# A nanobody against a helical face of a hemerythrin domain protein

One aspartate stood out at this site: it took hydrogen bonds from both the backbone and a side chain of the nanobody's CDR3 loop. It belongs to the target, a hemerythrin HHE cation binding domain-containing protein from Maricaulis, possibly represented here by a single domain. Computation supplied every structure and every judgment of whether binding rose, fell or held; nothing was measured.

Target sequence: MFQDVDAFDHDEQALFSALDTALQDGLASPTGRSAYHRAMAALDQLVEDREERLYSPLAADPLTRDYISRLDGQIHGVSGRIDILRTHIELGLMSASENHADLDASLLRLVRQLRARFRREAVLIPVYAGWLDRSANLTEAAL

Starting nanobody: DVQLQASGGGSVQAGGSLRLSCVASQNLLYSNQVGWYRQVPGSQRERVALIRSVTIEYAGSVEGRFTISRDNAKNSIYLQMNNLKPEDSAVYYCRALWLLAYWGQGTQVTVSS

Structure prediction before any mutation:
Amino acid sequence: MFQDVDAFDHDEQALFSALDTALQDGLASPTGRSAYHRAMAALDQLVEDREERLYSPLAADPLTRDYISRLDGQIHGVSGRIDILRTHIELGLMSASENHADLDASLLRLVRQLRARFRREAVLIPVYAGWLDRSANLTEAAL
Amino acid sequence: DVQLQASGGGSVQAGGSLRLSCVASQNLLYSNQVGWYRQVPGSQRERVALIRSVTIEYAGSVEGRFTISRDNAKNSIYLQMNNLKPEDSAVYYCRALWLLAYWGQGTQVTVSS
């Protein structure tokens, strides 16, 4: 098992576990709000880690860079919708007279957009596993 | 393909101010994260300031002195640097993150005693 493949799956599970708690408890509750903030911290870390460890290496490899470029283009729209929903929720949570039912509906839409994003990225996990194997073999051959 | 163009560097006396600008070829509204990094020769590039949605983070060494902002209508991010110190001298880079990270060309900041 390639070491980074398990880490990517674990981090995604942590994100969606926190999002599920936030949906279940609702953003009117302290536990729901805490879970939401944990989820956003996990998302921010996940996006950084995947760029460094998954996407950037594949973008540099001639065998995979066209796939990465196409996926990057597809992600721009989804990322925009995610940012709009996240901003709406976070500004609403700072308001003293927020409509929590409206924020919970926005949270559900956010979770759907995040699942769509990571479903698009999931096709790269086996590609990354193959890249790790090729990279190890090329290093041995160069010796 | 996303292009970032950083500007606004220069030489200034300690205690002075500079404002850096970074213009993107695409709408920065859709970026997950935008920020400023800096690098002195022989060191790794370090994060200075970052925007994620409405959350802003600063390196401890610049907090209270630097202010990052984003203007999505102009596809721009800015770094207002006040009370500059000689240790702030570096090449400053803007960065935007979608799936891939895109970096601006550096802009030199030099703070003299």

Numbering runs sequentially along each chain, not by an antibody scheme. The aspartate was Asp72, on a helical face that also offered the acidic Asp44, Glu48 and Glu51 and nonpolar side chains such as Val47 and Leu91. All mutations were in the binder, and each candidate was made from, and compared with, the best design so far.

## CDR1 and CDR2

The first candidate was N32K/S53R. Binder Asn32 had rested against target Val47, while Ser53 touched target Arg86 and hydrogen-bonded to Thr87. Predicted affinity was far lower, and no reliable bound structure emerged. An arginine beside Arg86 may have brought repulsion and crowding, though the lysine could share the blame.

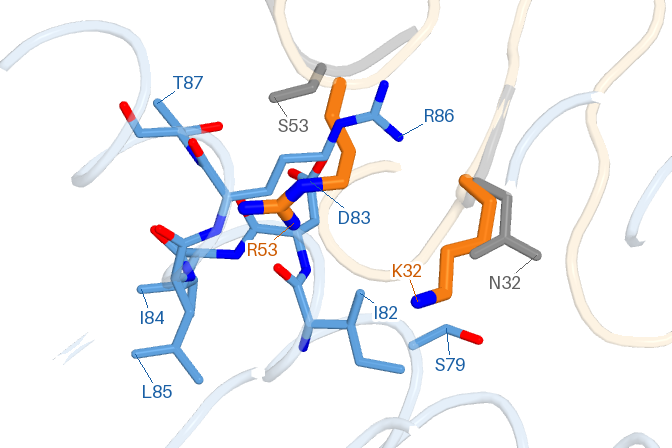
N32K/S53R laid onto the earlier design's pose near target Asp83, Arg86 and Thr87, with old side chains gray, new ones orange and target residues blue. These views use one predicted model apiece and draw its polar contacts as dashes; the description keeps to bonds found in a majority of the models.

Y30N/V54I changed a tyrosine lying against target Gly80 and a valine touching target Glu90 and Leu91. This candidate was expected to be a stronger binder, and both mutations were carried forward. The new residues kept the same partners. Isoleucine's extra carbon may have filled the space by Leu91 better, but the pair's effects could not be separated.

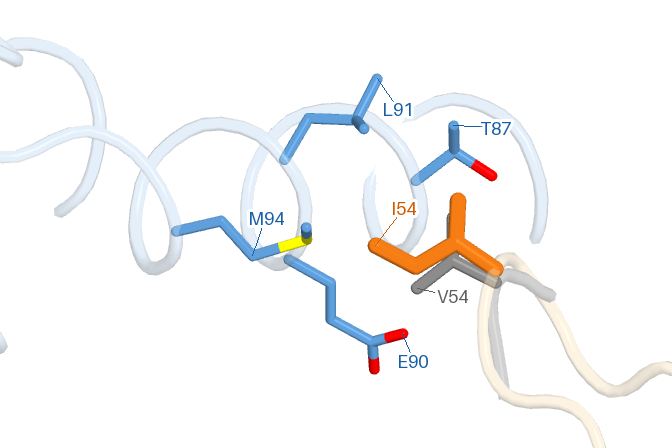
V54I beside target Thr87, Glu90, Leu91 and Met94.

## Facing His76 and Arg86

W98Y replaced the CDR3 tryptophan that leaned on target His76. Predicted affinity was about the same, so the mutation was not kept. Tyrosine also reached His76, suggesting that a smaller ring sufficed. Elsewhere, binder Asn30 left target Gly80, and binder Arg52 lost its salt bridge to Asp44.

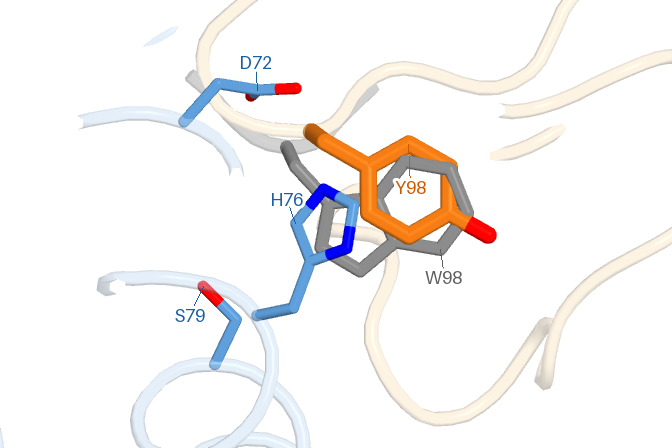
W98Y with target Asp72, His76 and Ser79.

S53A/W98Y paired that same swap with a change to Ser53, which by then touched target Arg86 and hydrogen-bonded to Thr87 and Glu90. The combination was computed to be favorable and became the best design so far. Ala53 retained only Arg86, and Tyr98 stayed on His76. Since W98Y alone had been neutral, alanine probably supplied the gain. The contacts did not explain it, but the serine's hydrogen bonds may not have repaid the cost of shedding water.

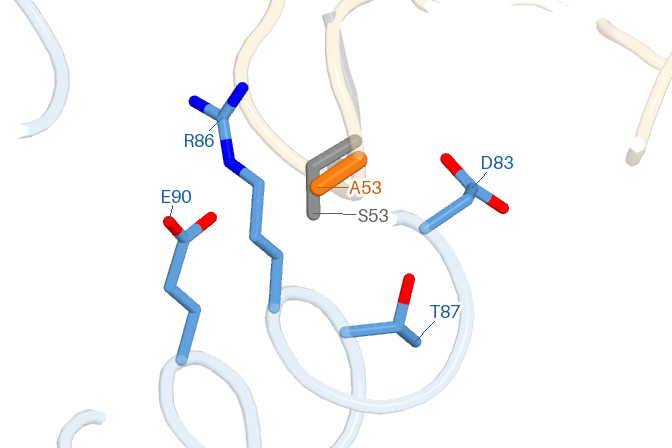
S53A near target Arg86, Thr87 and Glu90.

## The acidic patch

In S31R/L97F, the outgoing serine had only grazed target Asp83, whereas the leucine sat against target Val47, Glu48 and Glu51. A much weaker binder was expected, and the complex could not be modelled with confidence. Phenylalanine may have been too broad for the leucine's place, or arginine too long for the serine's.

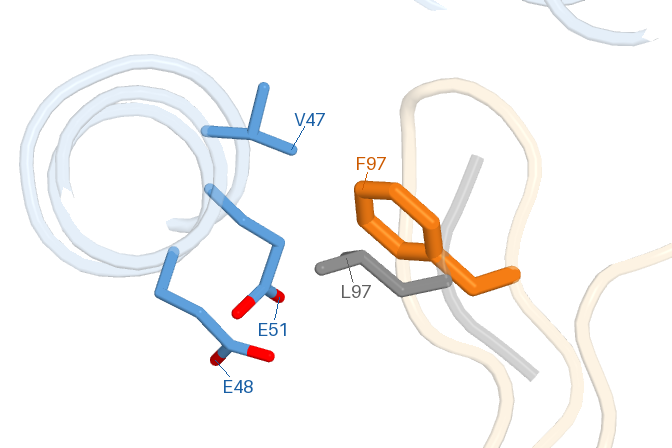
L97F beside target Val47, Glu48 and Glu51.

R52L/R95L exchanged two arginines: Arg52 formed a salt bridge with target Asp44, and Arg95 did so with Glu48 and Glu51. The change was computed to be highly unfavorable, leaving no dependable binding pose. Leucine cannot pair with a carboxylate, so the acidic patch probably lost important partners.

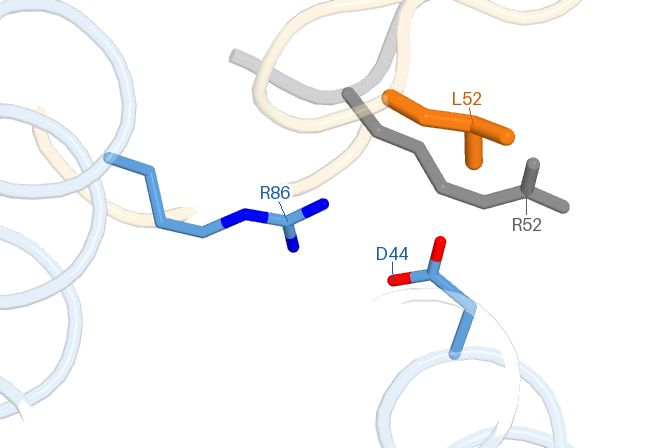
R52L laid onto the earlier design's pose, with target Asp44 and Arg86.

## The CDR2 tip and its neighbors

I54F acted alone on the isoleucine nestled among target Thr87, Glu90, Leu91 and Met94. Predicted affinity was much lower. Phe54 still met Leu91 and Met94 but lost Thr87 and Glu90, suggesting that a large, flat ring could not settle where a compact branched chain did.

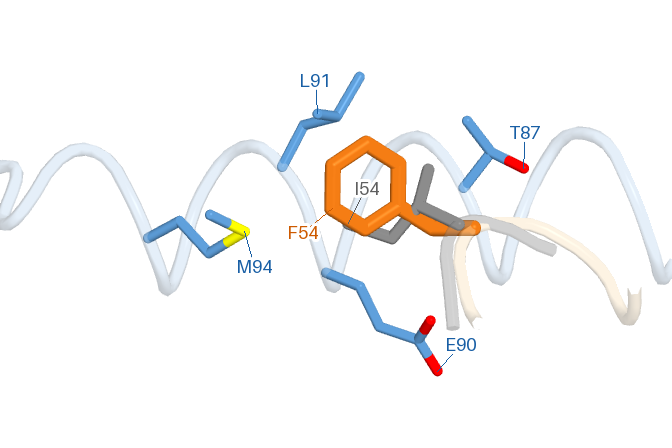
I54F among target Thr87, Glu90, Leu91 and Met94.

Next came N32L/A53W. Binder Asn32 touched target Val47 and now hydrogen-bonded to Arg117, while Ala53 lay against target Arg86. The candidate was expected to bind far more weakly, and its placement on the target was uncertain. As with arginine earlier, a large residue at 53 may not have fitted, although position 32 had changed both times too.

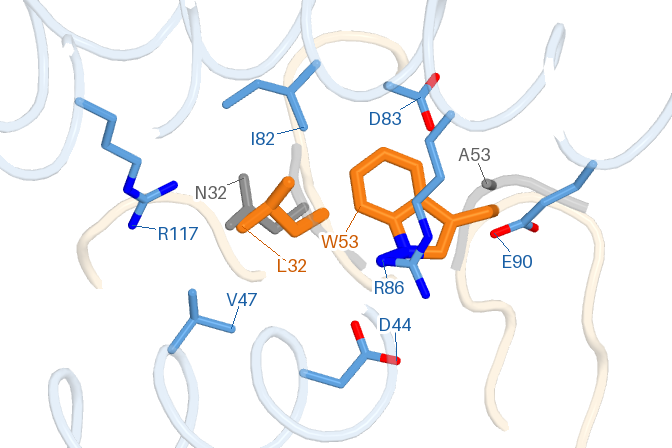
N32L/A53W with target Val47, Arg86 and Arg117.

## Aliphatic contacts along the helices

N30G/L99V shortened two side chains. Asn30 had touched target His76; Leu99 had reached target Tyr55, Ile68, Leu71, Asp72, Ile75 and Glu121. Predicted affinity was essentially unchanged, and neither mutation was adopted. Gly30 only skimmed the surface, while Val99 kept Tyr55, Ile75 and Asp72, including the backbone hydrogen bond to the aspartate. That bond may have mattered more than side-chain reach, unless the mutations offset each other.

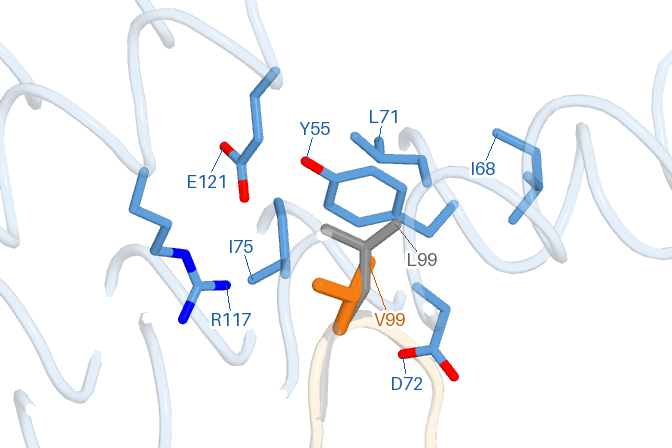
L99V near target Tyr55, Leu71, Asp72 and Ile75.

I54V/A101T restored valine at the CDR2 tip, by target Leu91, and replaced an alanine touching target Glu51. The pair was computed to be unfavorable. Yet Val54 kept all of isoleucine's partners, Thr101 hydrogen-bonded to Glu51, and binder Arg47 gained a salt bridge to Glu48. Those contacts did not account for the decline; a looser fit at 54 or the cost of burying a hydroxyl might have.

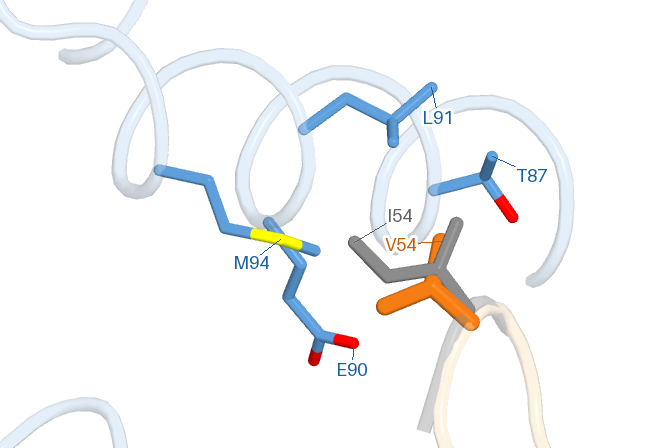
I54V with target Thr87, Glu90, Leu91 and Met94.

## Around Asp44, Val47 and His76

N32H changed only the asparagine that touched target Val47 and hydrogen-bonded to Arg117. Predicted affinity was higher, and the histidine was carried forward. His32 gave up Arg117 but spread across target Leu43, Asp44 and Val47, hydrogen-bonding to Asp44. Its ring probably suited this mixed surface by combining a flat face with a polar edge, which neither lysine nor leucine had offered.

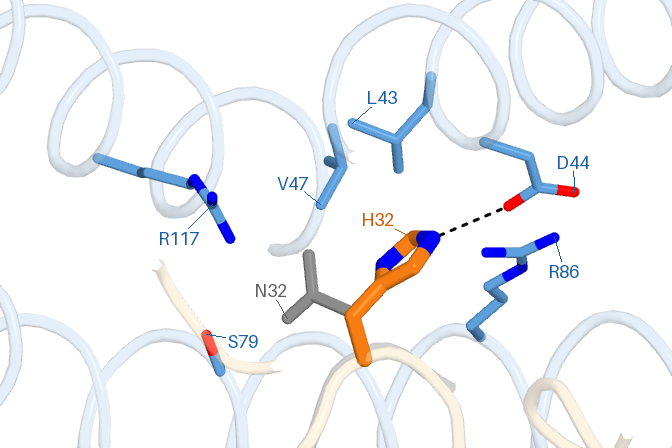
N32H with target Leu43, Asp44, Val47 and Arg117.

L97F/Y98G altered adjacent CDR3 residues, the leucine against target Val47, Glu48 and Glu51 and the tyrosine against His76. This was expected to be a far weaker binder, with no trustworthy pose. Phe97 had now appeared in two such candidates, but never alone. Glycine also removed the ring facing His76 and may have loosened the loop.

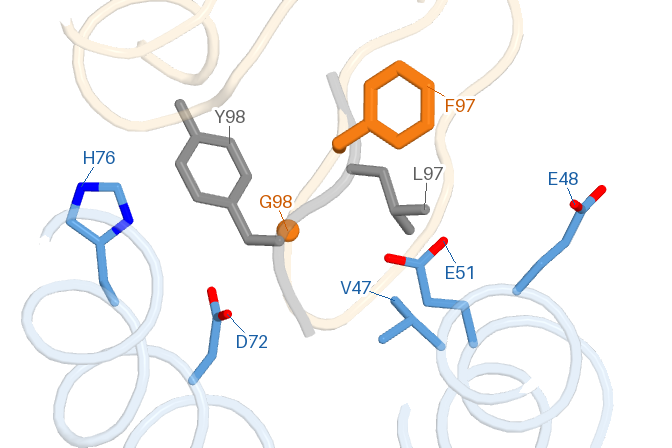
L97F/Y98G near target Val47, Glu48, Glu51 and His76.

N30L/Q33Y replaced an asparagine touching target His76 and a glutamine hydrogen-bonded to target Glu48. Predicted affinity was lower. Leu30 lay against Gly80, and Tyr33 reached Val47 and hydrogen-bonded to Asp44. Binder His32 meanwhile left Leu43 and Asp44 for target Ser79, Ile82 and Asp83, so the tyrosine may have displaced a well-placed neighbor.

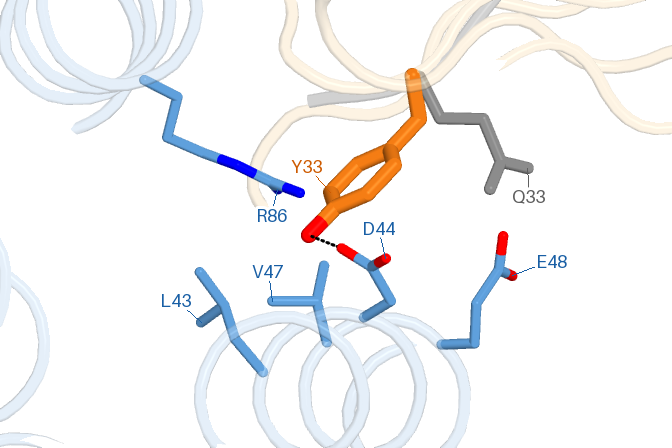
Q33Y with target Asp44, Val47 and Glu48.

R52G/Y98F removed the arginine paired with target Asp44 and the hydroxyl of the ring facing His76. It was computed to be strongly unfavorable. Phe98 still met His76, but Gly52 merely brushed target Asp83. Binder Gln33 also lost its hydrogen bond to Glu48, and Arg95 its salt bridge to Glu51. Losing Arg52 seemed the likelier cause, though it was not isolated.

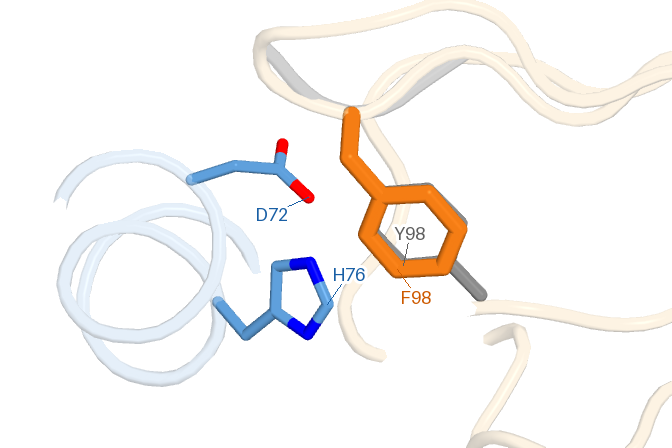
Y98F beside target Asp72 and His76.

## CDR3 and the target's carboxylates

L100F/Y102H involved two residues hydrogen-bonded to target Asp72, Leu100 through its backbone. The leucine also contacted target Tyr55, Ala59 and Ile68. A weaker binder was expected. Phe100 preserved those contacts, while His102 kept the hydrogen bond but no longer lay closely against Asp72. Binder Leu97 lost Glu48 and Ala101 lost a backbone hydrogen bond to Glu51, hinting at a loop shift that a new salt bridge from binder Arg70 to Asp83 did not offset.

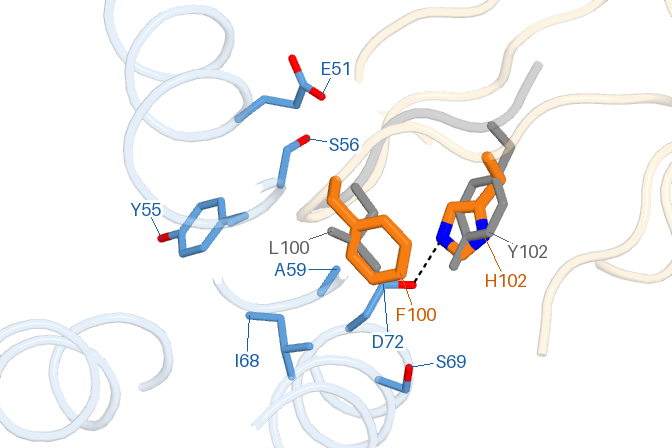
L100F/Y102H with target Tyr55, Ala59, Ile68 and Asp72.

L29F/R95G changed a leucine in marginal contact with target Ser79, Gly80 and Asp83, and the arginine bridging target Glu48 and Glu51. Predicted affinity was far lower, and no convincing complex was obtained. This echoed the earlier loss of Arg95, although Phe29 could also have disturbed CDR1.

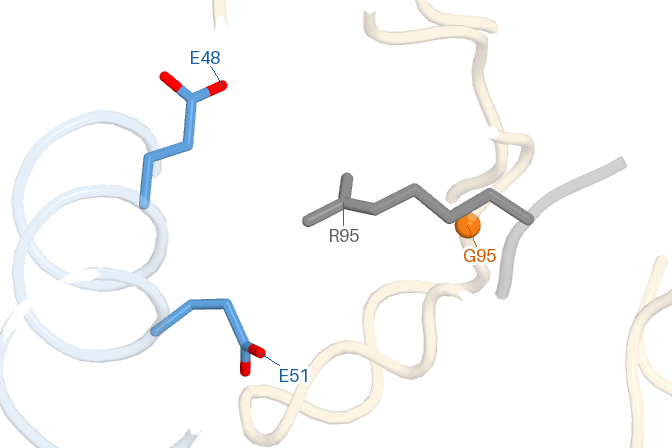
R95G next to target Glu48 and Glu51.

## What the target wants

The best design overall carried Y30N/N32H/S53A/V54I/W98Y. Its predicted affinity was far higher than the starting nanobody's, and its interface was modelled confidently.

Final nanobody: DVQLQASGGGSVQAGGSLRLSCVASQNLLNSHQVGWYRQVPGSQRERVALIRAITIEYAGSVEGRFTISRDNAKNSIYLQMNNLKPEDSAVYYCRALYLLAYWGQGTQVTVSS

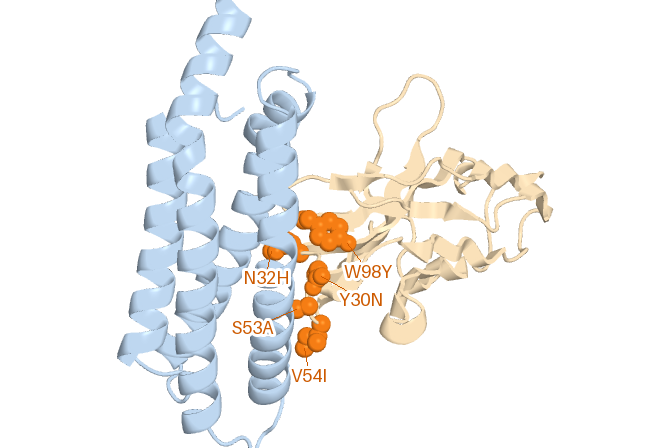
The final complex, target pale blue and binder pale orange, with side chains that differ from the start as orange spheres.

The predictions favored arginines at binder positions 52 and 95, facing target Asp44, Glu48 and Glu51, with His32 covering Leu43, Asp44 and Val47. In CDR3, they favored hydrogen bonds to target Asp72 from Tyr102 and the backbone of residues 99 and 100, aliphatic side chains at 97, 99 and 100, and an aromatic ring at 98 against His76. CDR2 fared best with a small alanine at 53 beside target Arg86 and isoleucine at 54 against Leu91.

The clearest thing to avoid was phenylalanine at 54. Paired mutations also argued, less directly, against removing either arginine or adding bulk at 33, 53 or 97. Extra hydrogen bonds alone were no guarantee of higher predicted affinity.